Designing an antibody Fv against an IS630 family transposase from Pseudomonas

Target sequence: MSAQDIVLSPEESAELSRRTRSATISQRDGRRARVILLAAQGCSRVEIARLVGFSLRSVTLWCKRFQEQGLDGLIVSAPQTPPSKK

Starting Fv, numbered sequentially along each chain: VH: EVQLVESGPALVKPTQTLTLTCSFSGFSLSTDFIRLSWIRQPPGKALEWLALIIIFQDLTYITYSSSLKTRLTISKDTSKSQVVLTMTNMDPVDTATYYCARSSNLGPRSGHSFGLWGRGTLVTVSS VL: QPVLTQPPSASGTPGQRVTISCSGSSSNFASYYISWYQQVPGTAPKLLIYGNSNRLSGVPDRFSGSKSATSASLAISGLQSEDEADYYCAADDKEDPSTTVFGGGTKLTVL

Folding the sequences together gives this model.
């Protein structure tokens, strides 16, 4: 078995489920949560992309970020400054 | 216990529309996904896959066998835990046992592995 | 739709090893996930093997699956009389899992 399987703790499962049902959570956060919940149930990345309406690349990104950072990996903060500064 | 039960008419006349219902129980669409297919088998012949529906919460994805796409429609009623297949313009060659089958939860490398089947319902299209 | 070809019949005596092949007409066969089903007459099919070679929990270990770029095989070792059944392979493309196709089936007779 490869490391690409996602396994959720009870706490992670409960929080992700809350995000998918919450009226106060953004659609973006709700859809990201659905990606992870589906992956944890063994749904393939291609099937998740079709079902959720993300690109395959986006699904792969969110799964990777969750594997690396857990729930915090699904949060995208607003940029502090415009990204064009160099 | 997780179950699938097919229901529908045992006899259909040629040209009529067939409506079959798959009722499922023992799991939650709010936390689980269901990948459900309709599969038929004419008496003494091979299995033929007809259609797929994937359901998770309010999300749905549907696809059909390319050879039968124009005759098939699949829909859901999540409040009743039901999936409905309709097939138009029935012909005696469509006489078969019709199954609903679920595949899921075996891992991302499992494909459409149908681990749970209903007992099937025989539909005879009388000449 | 790709076509999966199985021999229409196979036979063996108790204790023998028998194999049932499943080959595709499509150049995409290498990317397929293959599953195998046993169907005793009058009953619904039962899943044996999924994901090319993974045995479902509760299936005897004398059933095994394998796959190459162009074909797949179900092997049954230590053949028993209760193994007499129809056997089907099924495929979906891991790169495009939009449809499933079944092979034509193989009737296994235990002599």
């Amino acid at each position: 078995m490869s490391a690409q399987d996602i396994v959720l703790s009870p706490e992670e499962s409960a929080e992700l489920s809350r995000r998918t049902r919450s009226a106060t959570i953004s659609q973006r956060d709700g859809r990201r949560a659905r990606v992870i919940l589906l992956a944890a149930q063994g749904c393939s990345r291609v099937e998740i992309a079709r079902l959720v309406g993300f690109s395959l690349r986006s699904v792969t990104l969110w799964c990777k970020r969750f594997q690396e950072q857990g729930l915090d990996g699904l949060i995208v903060s607003a940029p502090q400054t415009p990204p064009s500064k160099k | 216990e997780v179950q699938l039960v097919e229901s529908g008419p045992a006899l259909v006349k040629p040209t009529q529309t067939l409506t079959l219902t798959c009722s499922f129980s023992g799991f939650s669409l709010s936390t689980d996904f269901i990948r459900l297919s309709w599969i038929r088998q004419p008496p003494g012949k091979a299995l033929e896959w007809l259609a797929l529906i994937i359901i998770f919460q309010d999300l749905t994805y549907i696809t059909y066998s390319s050879s039968l796409k124009t005759r098939l429609t699949i829909s859901k009623d999540t409040s009743k835990s039901q999936v409905v297949l309709t097939m138009t313009n029935m012909d005696p060659v469509d006489t078969a046992t019709y199954y609903c089958a679920r595949s899921s939860n075996l891992g991302p490398r499992s494909g459409h592995s149908f681990g749970l089947w209903g007992r099937g319902t025989l539909v005879t299209v009388s000449s | 739709q790709p076509v999966l070809t199985q021999p229409p019949s196979a036979s063996g005596t108790p204790g023998q090893r028998v194999t049932i092949s499943c080959s595709g007409s499509s150049s995409n066969f290498a990317s397929y996930y293959i599953s195998w089903y046993q169907q005793v007459p009058g009953t619904a099919p039962k899943l044996l093997i999924y994901g090319n070679s993974n045995r479902l929990s509760g299936v005897p270990d004398r059933f095994s699956g394998s796959k190459s770029a162009t074909s797949a095989s179900l092997a049954i070792s230590g053949l028993q009389s209760e193994d007499e059944a129809d056997y089907y392979c099924a495929a979906d493309d891991k790169e495009d899992p939009s449809t499933t196709v079944f092979g034509g089936g193989t009737k296994l007779t235990v002599l």

All structures and binding outcomes here are computed predictions, not laboratory measurements.

1. Would heavy-chain D58N be predicted to bind the target less well than the starting design, our first baseline? No, about as well. In CDR-H2, D58 forms a salt bridge with target R34, whereas the similarly shaped but neutral asparagine only grazes that arginine. The charge pair therefore seems to contribute little, perhaps because heavy-chain F56, Q57 and L59 also engage target R34. The baseline keeps D58.

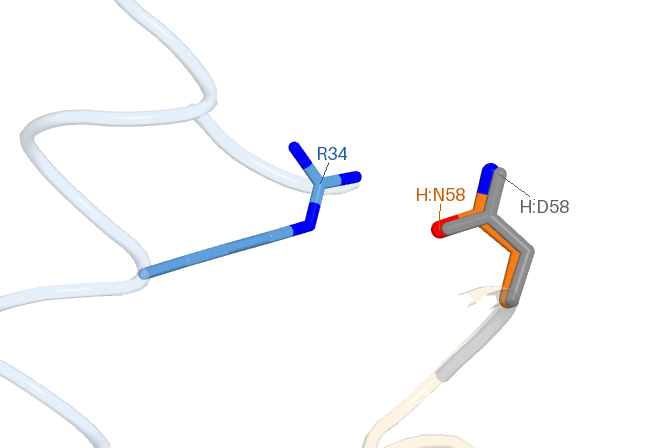
Heavy-chain D58N beside target R34, with the old side chain in gray, the new one in orange and the target in blue. Only one of the repeated predictions is pictured each time, with dashes for its possible hydrogen bonds; the text follows the consensus of the predictions, so the two can differ.

2. What is the predicted consequence of heavy-chain D58P + T60E + G107R for target engagement? Probably no change. In CDR-H3, R107 forms a salt bridge with target D5, where glycine only brushed target G42. In CDR-H2, proline gives up the salt bridge to target R34, and position 60 stays at the fringe of target L51. The pose shifts: heavy-chain R109 settles against target G42, but heavy-chain F56 leaves target R34 and heavy-chain Q57 loses its hydrogen bonds. Gains and losses may cancel, and the baseline stands.

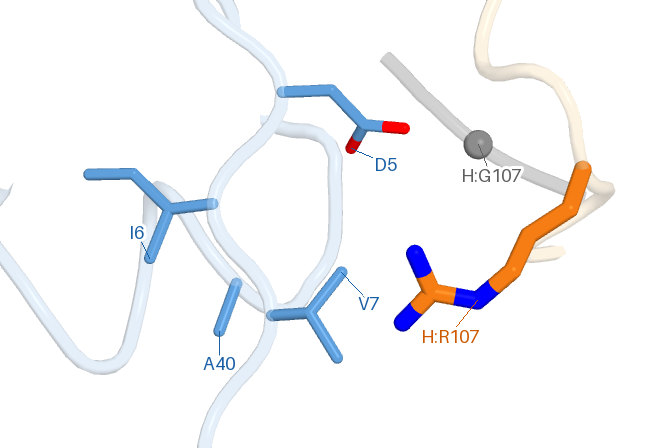
Heavy-chain G107R near target D5, I6, V7 and A40, with the old binder laid onto the new pose.

3. Would heavy-chain R109G hurt how this binder sticks to the target? No, it is predicted to help. This CDR-H3 arginine merely skims target S2 and Q4, and the glycine makes no lasting contact. Elsewhere, light-chain S98 gains a hydrogen bond to target E47. Removing a long, underused side chain may let the loop settle more comfortably, though the local contacts do not establish the cause. This candidate becomes the baseline.

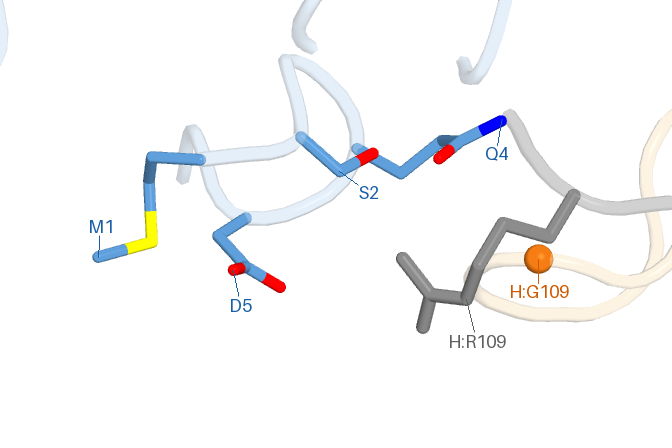
Heavy-chain R109G near target M1, S2, Q4 and D5.

4. Which way does predicted binding move with heavy-chain L59V + Y61D + light-chain S98G? Downward. In CDR-H2, L59 lies against target R34, L51 and V52, while the shorter valine reaches only L51. Heavy-chain D61 keeps the tyrosine's contacts with target R50 and L51 and adds a salt bridge to R50. In CDR-L3, serine's hydrogen bonds to target E47 and R50 give way to a backbone bond to E47. The pose shifts, and heavy-chain T31, F33 and H112 lose hydrogen bonds. The new charge pair apparently cannot offset these losses, so the substitutions are dropped.

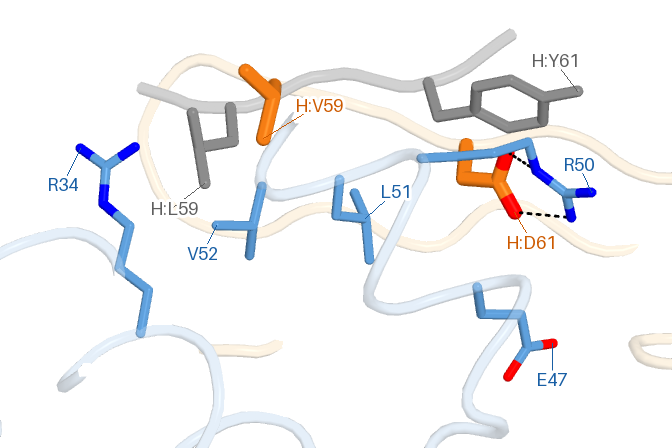
Heavy-chain Y61D and L59V among target R34, E47, R50, L51 and V52.

5. Would heavy-chain T31I + R35G + H112I be expected to bind less well than the baseline? Yes, far less well. In the baseline, the backbone of T31 in CDR-H1 hydrogen-bonds to target Q41. Heavy-chain R35 forms a salt bridge with target E47, and H112 in CDR-H3 hydrogen-bonds to the same glutamate. Neither glycine nor isoleucine has a side chain that can partner that negative charge, which may explain the loss. However, the candidate cannot be placed reliably on the target, so its contacts are unknown. It is set aside.

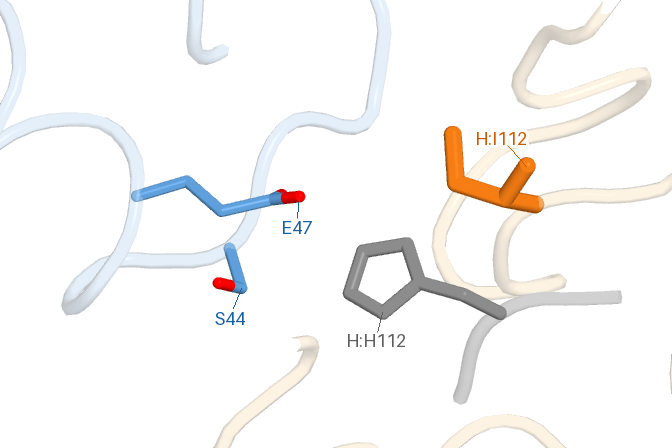
Heavy-chain H112I near target S44 and E47.

6. How is heavy-chain Q57S predicted to affect engagement? It probably weakens it. From CDR-H2, glutamine hydrogen-bonds to target T20 and R34 and also rests against T20. Serine is polar too, but seems too short for the job and hardly reaches R34. As the pose shifts, heavy-chain T31 and F33 lose their backbone bonds to target Q41, and new contacts with target V7, G42 and E47 do not appear to compensate. The baseline keeps Q57.

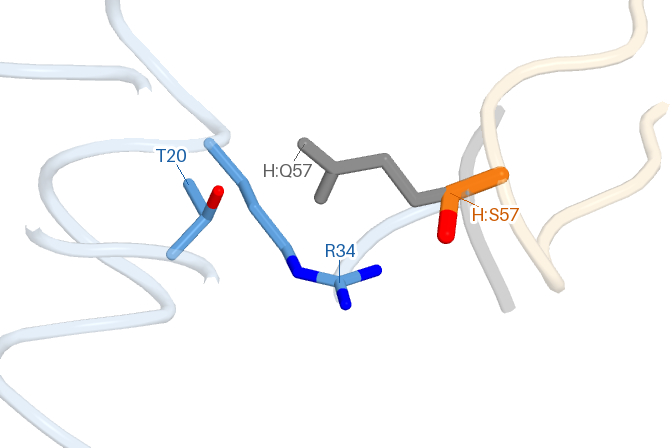
Heavy-chain Q57S beside target T20 and R34.

7. Would heavy-chain Q57H + light-chain D96Y + S98Q hurt the binder's hold? Yes, it is predicted to hurt. Histidine still rests on target T20 but makes none of glutamine's hydrogen bonds. In CDR-L3, tyrosine forfeits the salt bridge from D96 to target R50, and Q98 only brushes target V46 instead of bonding to E47 and R50. The pose shifts as well. The result fits a need for well-placed polar groups, though the blame cannot be divided among the substitutions. The baseline is unchanged.

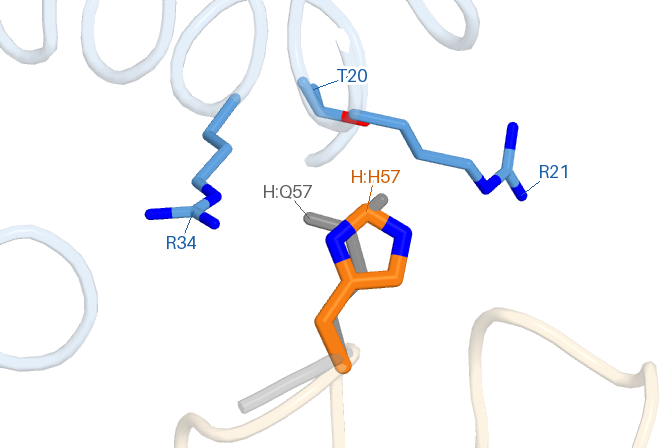
Heavy-chain Q57H near target T20, R21 and R34.

8. In which direction does modelled binding move with heavy-chain N105R + H112T + light-chain P97S? Upward. In CDR-H3, N105 has only glancing contact with target Q4 and G42. Arginine hydrogen-bonds to the backbone of target Q4, I6 and A40 and lies along D5, Q41 and G42. Its long side chain, tipped with hydrogen-bond donors, is well suited to gathering backbone carbonyls. Heavy-chain T112 gives up histidine's bond to target E47, while light-chain S97 trades proline's packing on target V46 and E47 for a hydrogen bond to S44.

The pose shifts, bringing heavy-chain Y61 and light-chain S98 against target E47 and breaking the backbone bonds from heavy-chain T31 and F33 to target Q41. R105 is a plausible source of the gain, but it is never tested alone. All three substitutions enter the baseline.

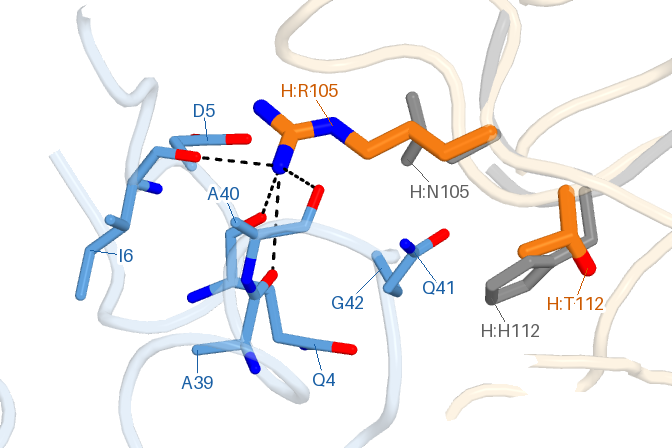
Heavy-chain N105R and H112T near target Q4, D5, I6, A39, A40, Q41 and G42, with the old binder laid onto the new pose.

9. Would heavy-chain F33Y + F56S + T60L be predicted to bind less well than this baseline? Yes, by a wide margin. In CDR-H1, tyrosine preserves phenylalanine's packing on target L38, Q41 and C43 and adds a backbone bond to Q41. Position 60 remains peripheral. In CDR-H2, however, the F56 ring covers target R34, L37 and L38, a largely hydrophobic patch that serine scarcely reaches. The pose shifts, costing bonds from heavy-chain Q57 to target T20 and from heavy-chain R105 to target I6. The missing ring is the likeliest cause, and the candidate is dropped.

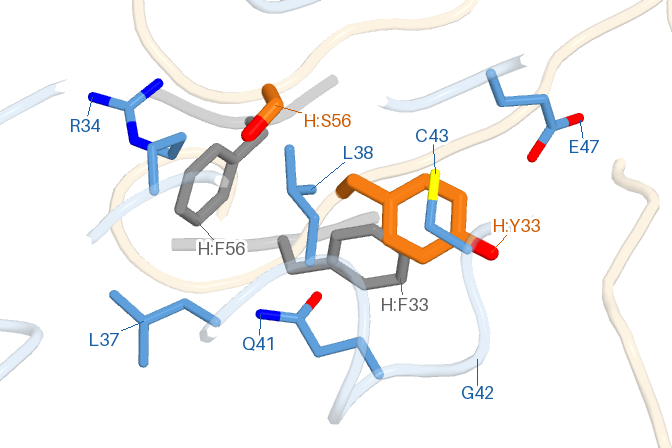
Heavy-chain F33Y and F56S near target R34, L37, L38, Q41, G42, C43 and E47.

10. What should heavy-chain R35W + I54L + Y61F do to engagement? It is predicted to become much weaker. Tryptophan sits against target G42 and C43 but cannot replace arginine's salt bridge to target E47. In CDR-H2, L54 keeps isoleucine's contact with target L51 while exchanging E47 for C43, and F61 touches the same residues as tyrosine. Heavy-chain R105 also loses its hold on target A40 and Q41. The lost charge pair and tryptophan's bulk are reasonable suspects, though neither is isolated. The baseline stays.

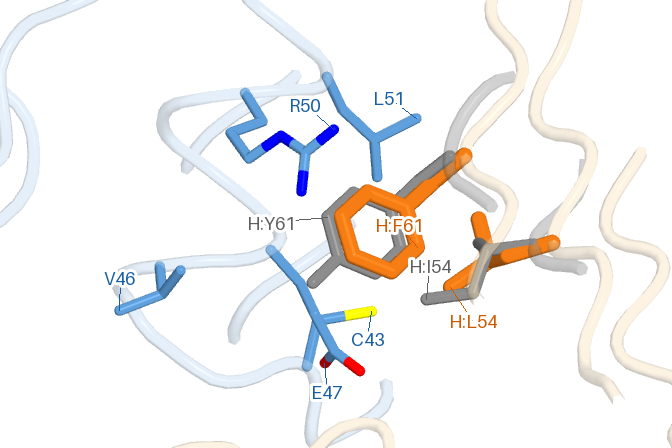
Heavy-chain Y61F and I54L near target C43, V46, E47, R50 and L51.

11. Would heavy-chain F56I hurt binding? Yes, it is predicted to hurt badly. Phenylalanine spans target R34, L37 and L38, whereas isoleucine holds only L37. Heavy-chain Q57 picks up target S17, but heavy-chain F33 loses target L38 and C43, and heavy-chain I54 loses target E47. This lone substitution suggests that hydrophobicity is not enough: the broad, flat ring seems to fill the site and support its neighbours' packing. F56 is retained.

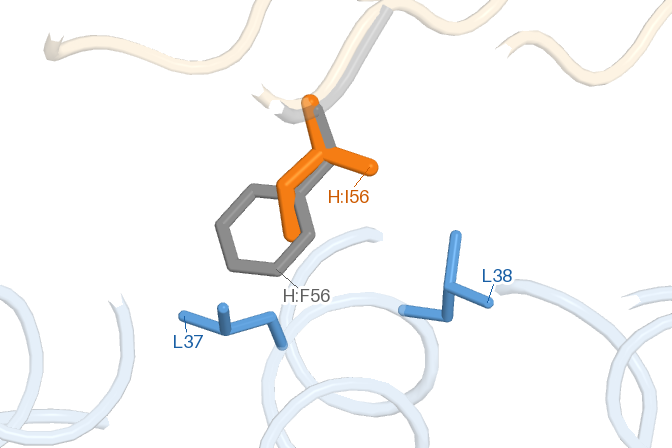
Heavy-chain F56I beside target L37 and L38, with the old binder laid onto the new pose.

12. Where does predicted binding go with heavy-chain S113A? Nowhere; it stays about flat. Neither serine nor alanine at this CDR-H3 position makes a persistent contact with the target, so the hydroxyl appears dispensable. The baseline keeps serine.

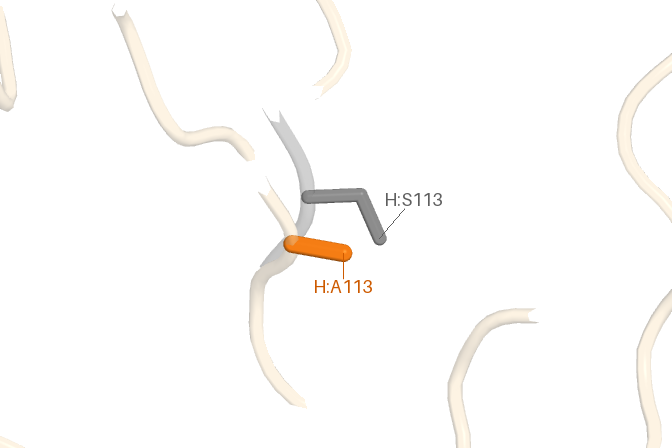
Heavy-chain S113A, with no target residue close enough to be drawn.

13. Would heavy-chain I34V be expected to bind less well than the baseline? No, about as well. Although it lies between the contacting residues F33 and R35 in CDR-H1, this position does not engage the target with either side chain. Trimming one carbon seems to be tolerated, and the substitution is not carried forward.

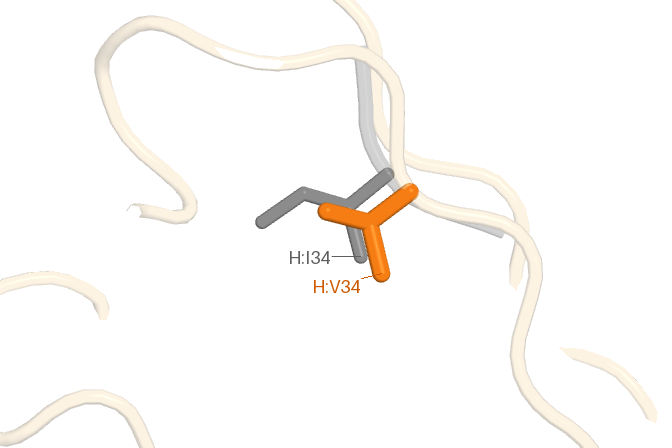
Heavy-chain I34V, with no target residue near enough to show.

14. What consequence is predicted for heavy-chain F33L + R35G + Y61H? Probably weaker engagement. Leucine keeps target Q41 and C43 and adds a backbone bond to Q41, but misses target L38. Glycine removes the salt bridge to target E47, and histidine retains target R50 and L51 while losing E47. In the shifted pose, heavy-chain R105 pairs with target E47 and abandons its bonds to target I6 and A40. It may be partly covering for the missing R35, at the expense of its own contacts. The baseline holds.

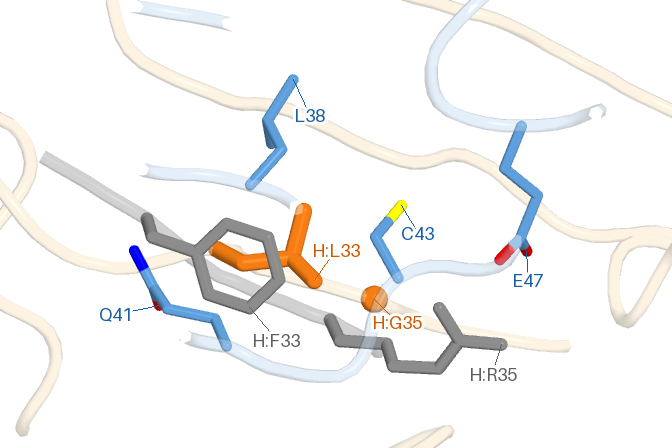
Heavy-chain F33L and R35G near target L38, Q41, C43 and E47.

15. Would heavy-chain F33N + L59M + P108L hurt how the binder sticks? Yes, the predicted loss is large. Small, polar asparagine only grazes target Q41, giving up the ring's packing on target L38, Q41 and C43. Methionine keeps target L51 and swaps V52 for R34, while L108 in CDR-H3 rests on target V7 as proline does. Light-chain E95 gains a backbone bond to target V46. Lost packing at heavy-chain position 33 is the most plausible cause, though it is not isolated. The candidate is discarded.

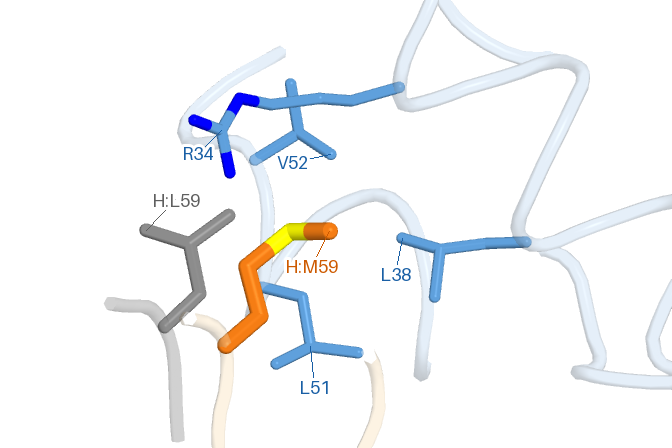
Heavy-chain L59M among target R34, L38, L51 and V52.

The best design overall is candidate 8, which carries heavy-chain N105R + R109G + H112T + light-chain P97S. It is predicted to bind far better than the starting design, with a confidently modelled interface.

Final sequence: VH: EVQLVESGPALVKPTQTLTLTCSFSGFSLSTDFIRLSWIRQPPGKALEWLALIIIFQDLTYITYSSSLKTRLTISKDTSKSQVVLTMTNMDPVDTATYYCARSSRLGPGSGTSFGLWGRGTLVTVSS VL: QPVLTQPPSASGTPGQRVTISCSGSSSNFASYYISWYQQVPGTAPKLLIYGNSNRLSGVPDRFSGSKSATSASLAISGLQSEDEADYYCAADDKEDSSTTVFGGGTKLTVL

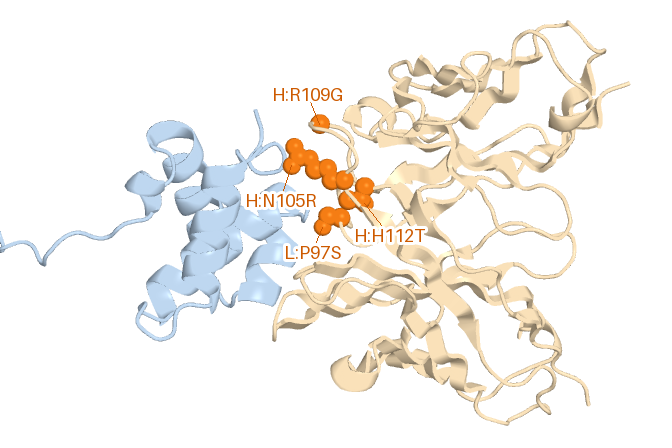
The final complex, with the target in pale blue, the binder in pale orange and side chains that differ from the start as orange spheres.

What does this target want from a binder? The predictions favor aromatic rings at heavy-chain 56 and 33, covering the helical surface around target L37 and L38 and reaching C43. The evidence is most direct for F56. They also favor keeping heavy-chain I54, L59 and Y61 packed around target L51, although these positions are changed only in combinations.

Around that core, the predictions favor a positive charge at heavy-chain 35 facing target E47, and glutamine at heavy-chain 57 bridging target T20 and R34. In CDR-H3, they favor glycine at 109, whose backbone bonds to target D5 in the final model. They also favor arginine at 105 reaching the target backbone, as part of a set with heavy-chain T112 and light-chain S97, which bonds to target S44.

Heavy-chain 34, 58 and 113 tolerate the conservative substitutions tried, with no predicted gain. The changes to avoid are shrinking the rings, shortening heavy-chain Q57, removing the charge at heavy-chain 35, and counting on a new salt bridge to make up for lost packing and hydrogen bonds.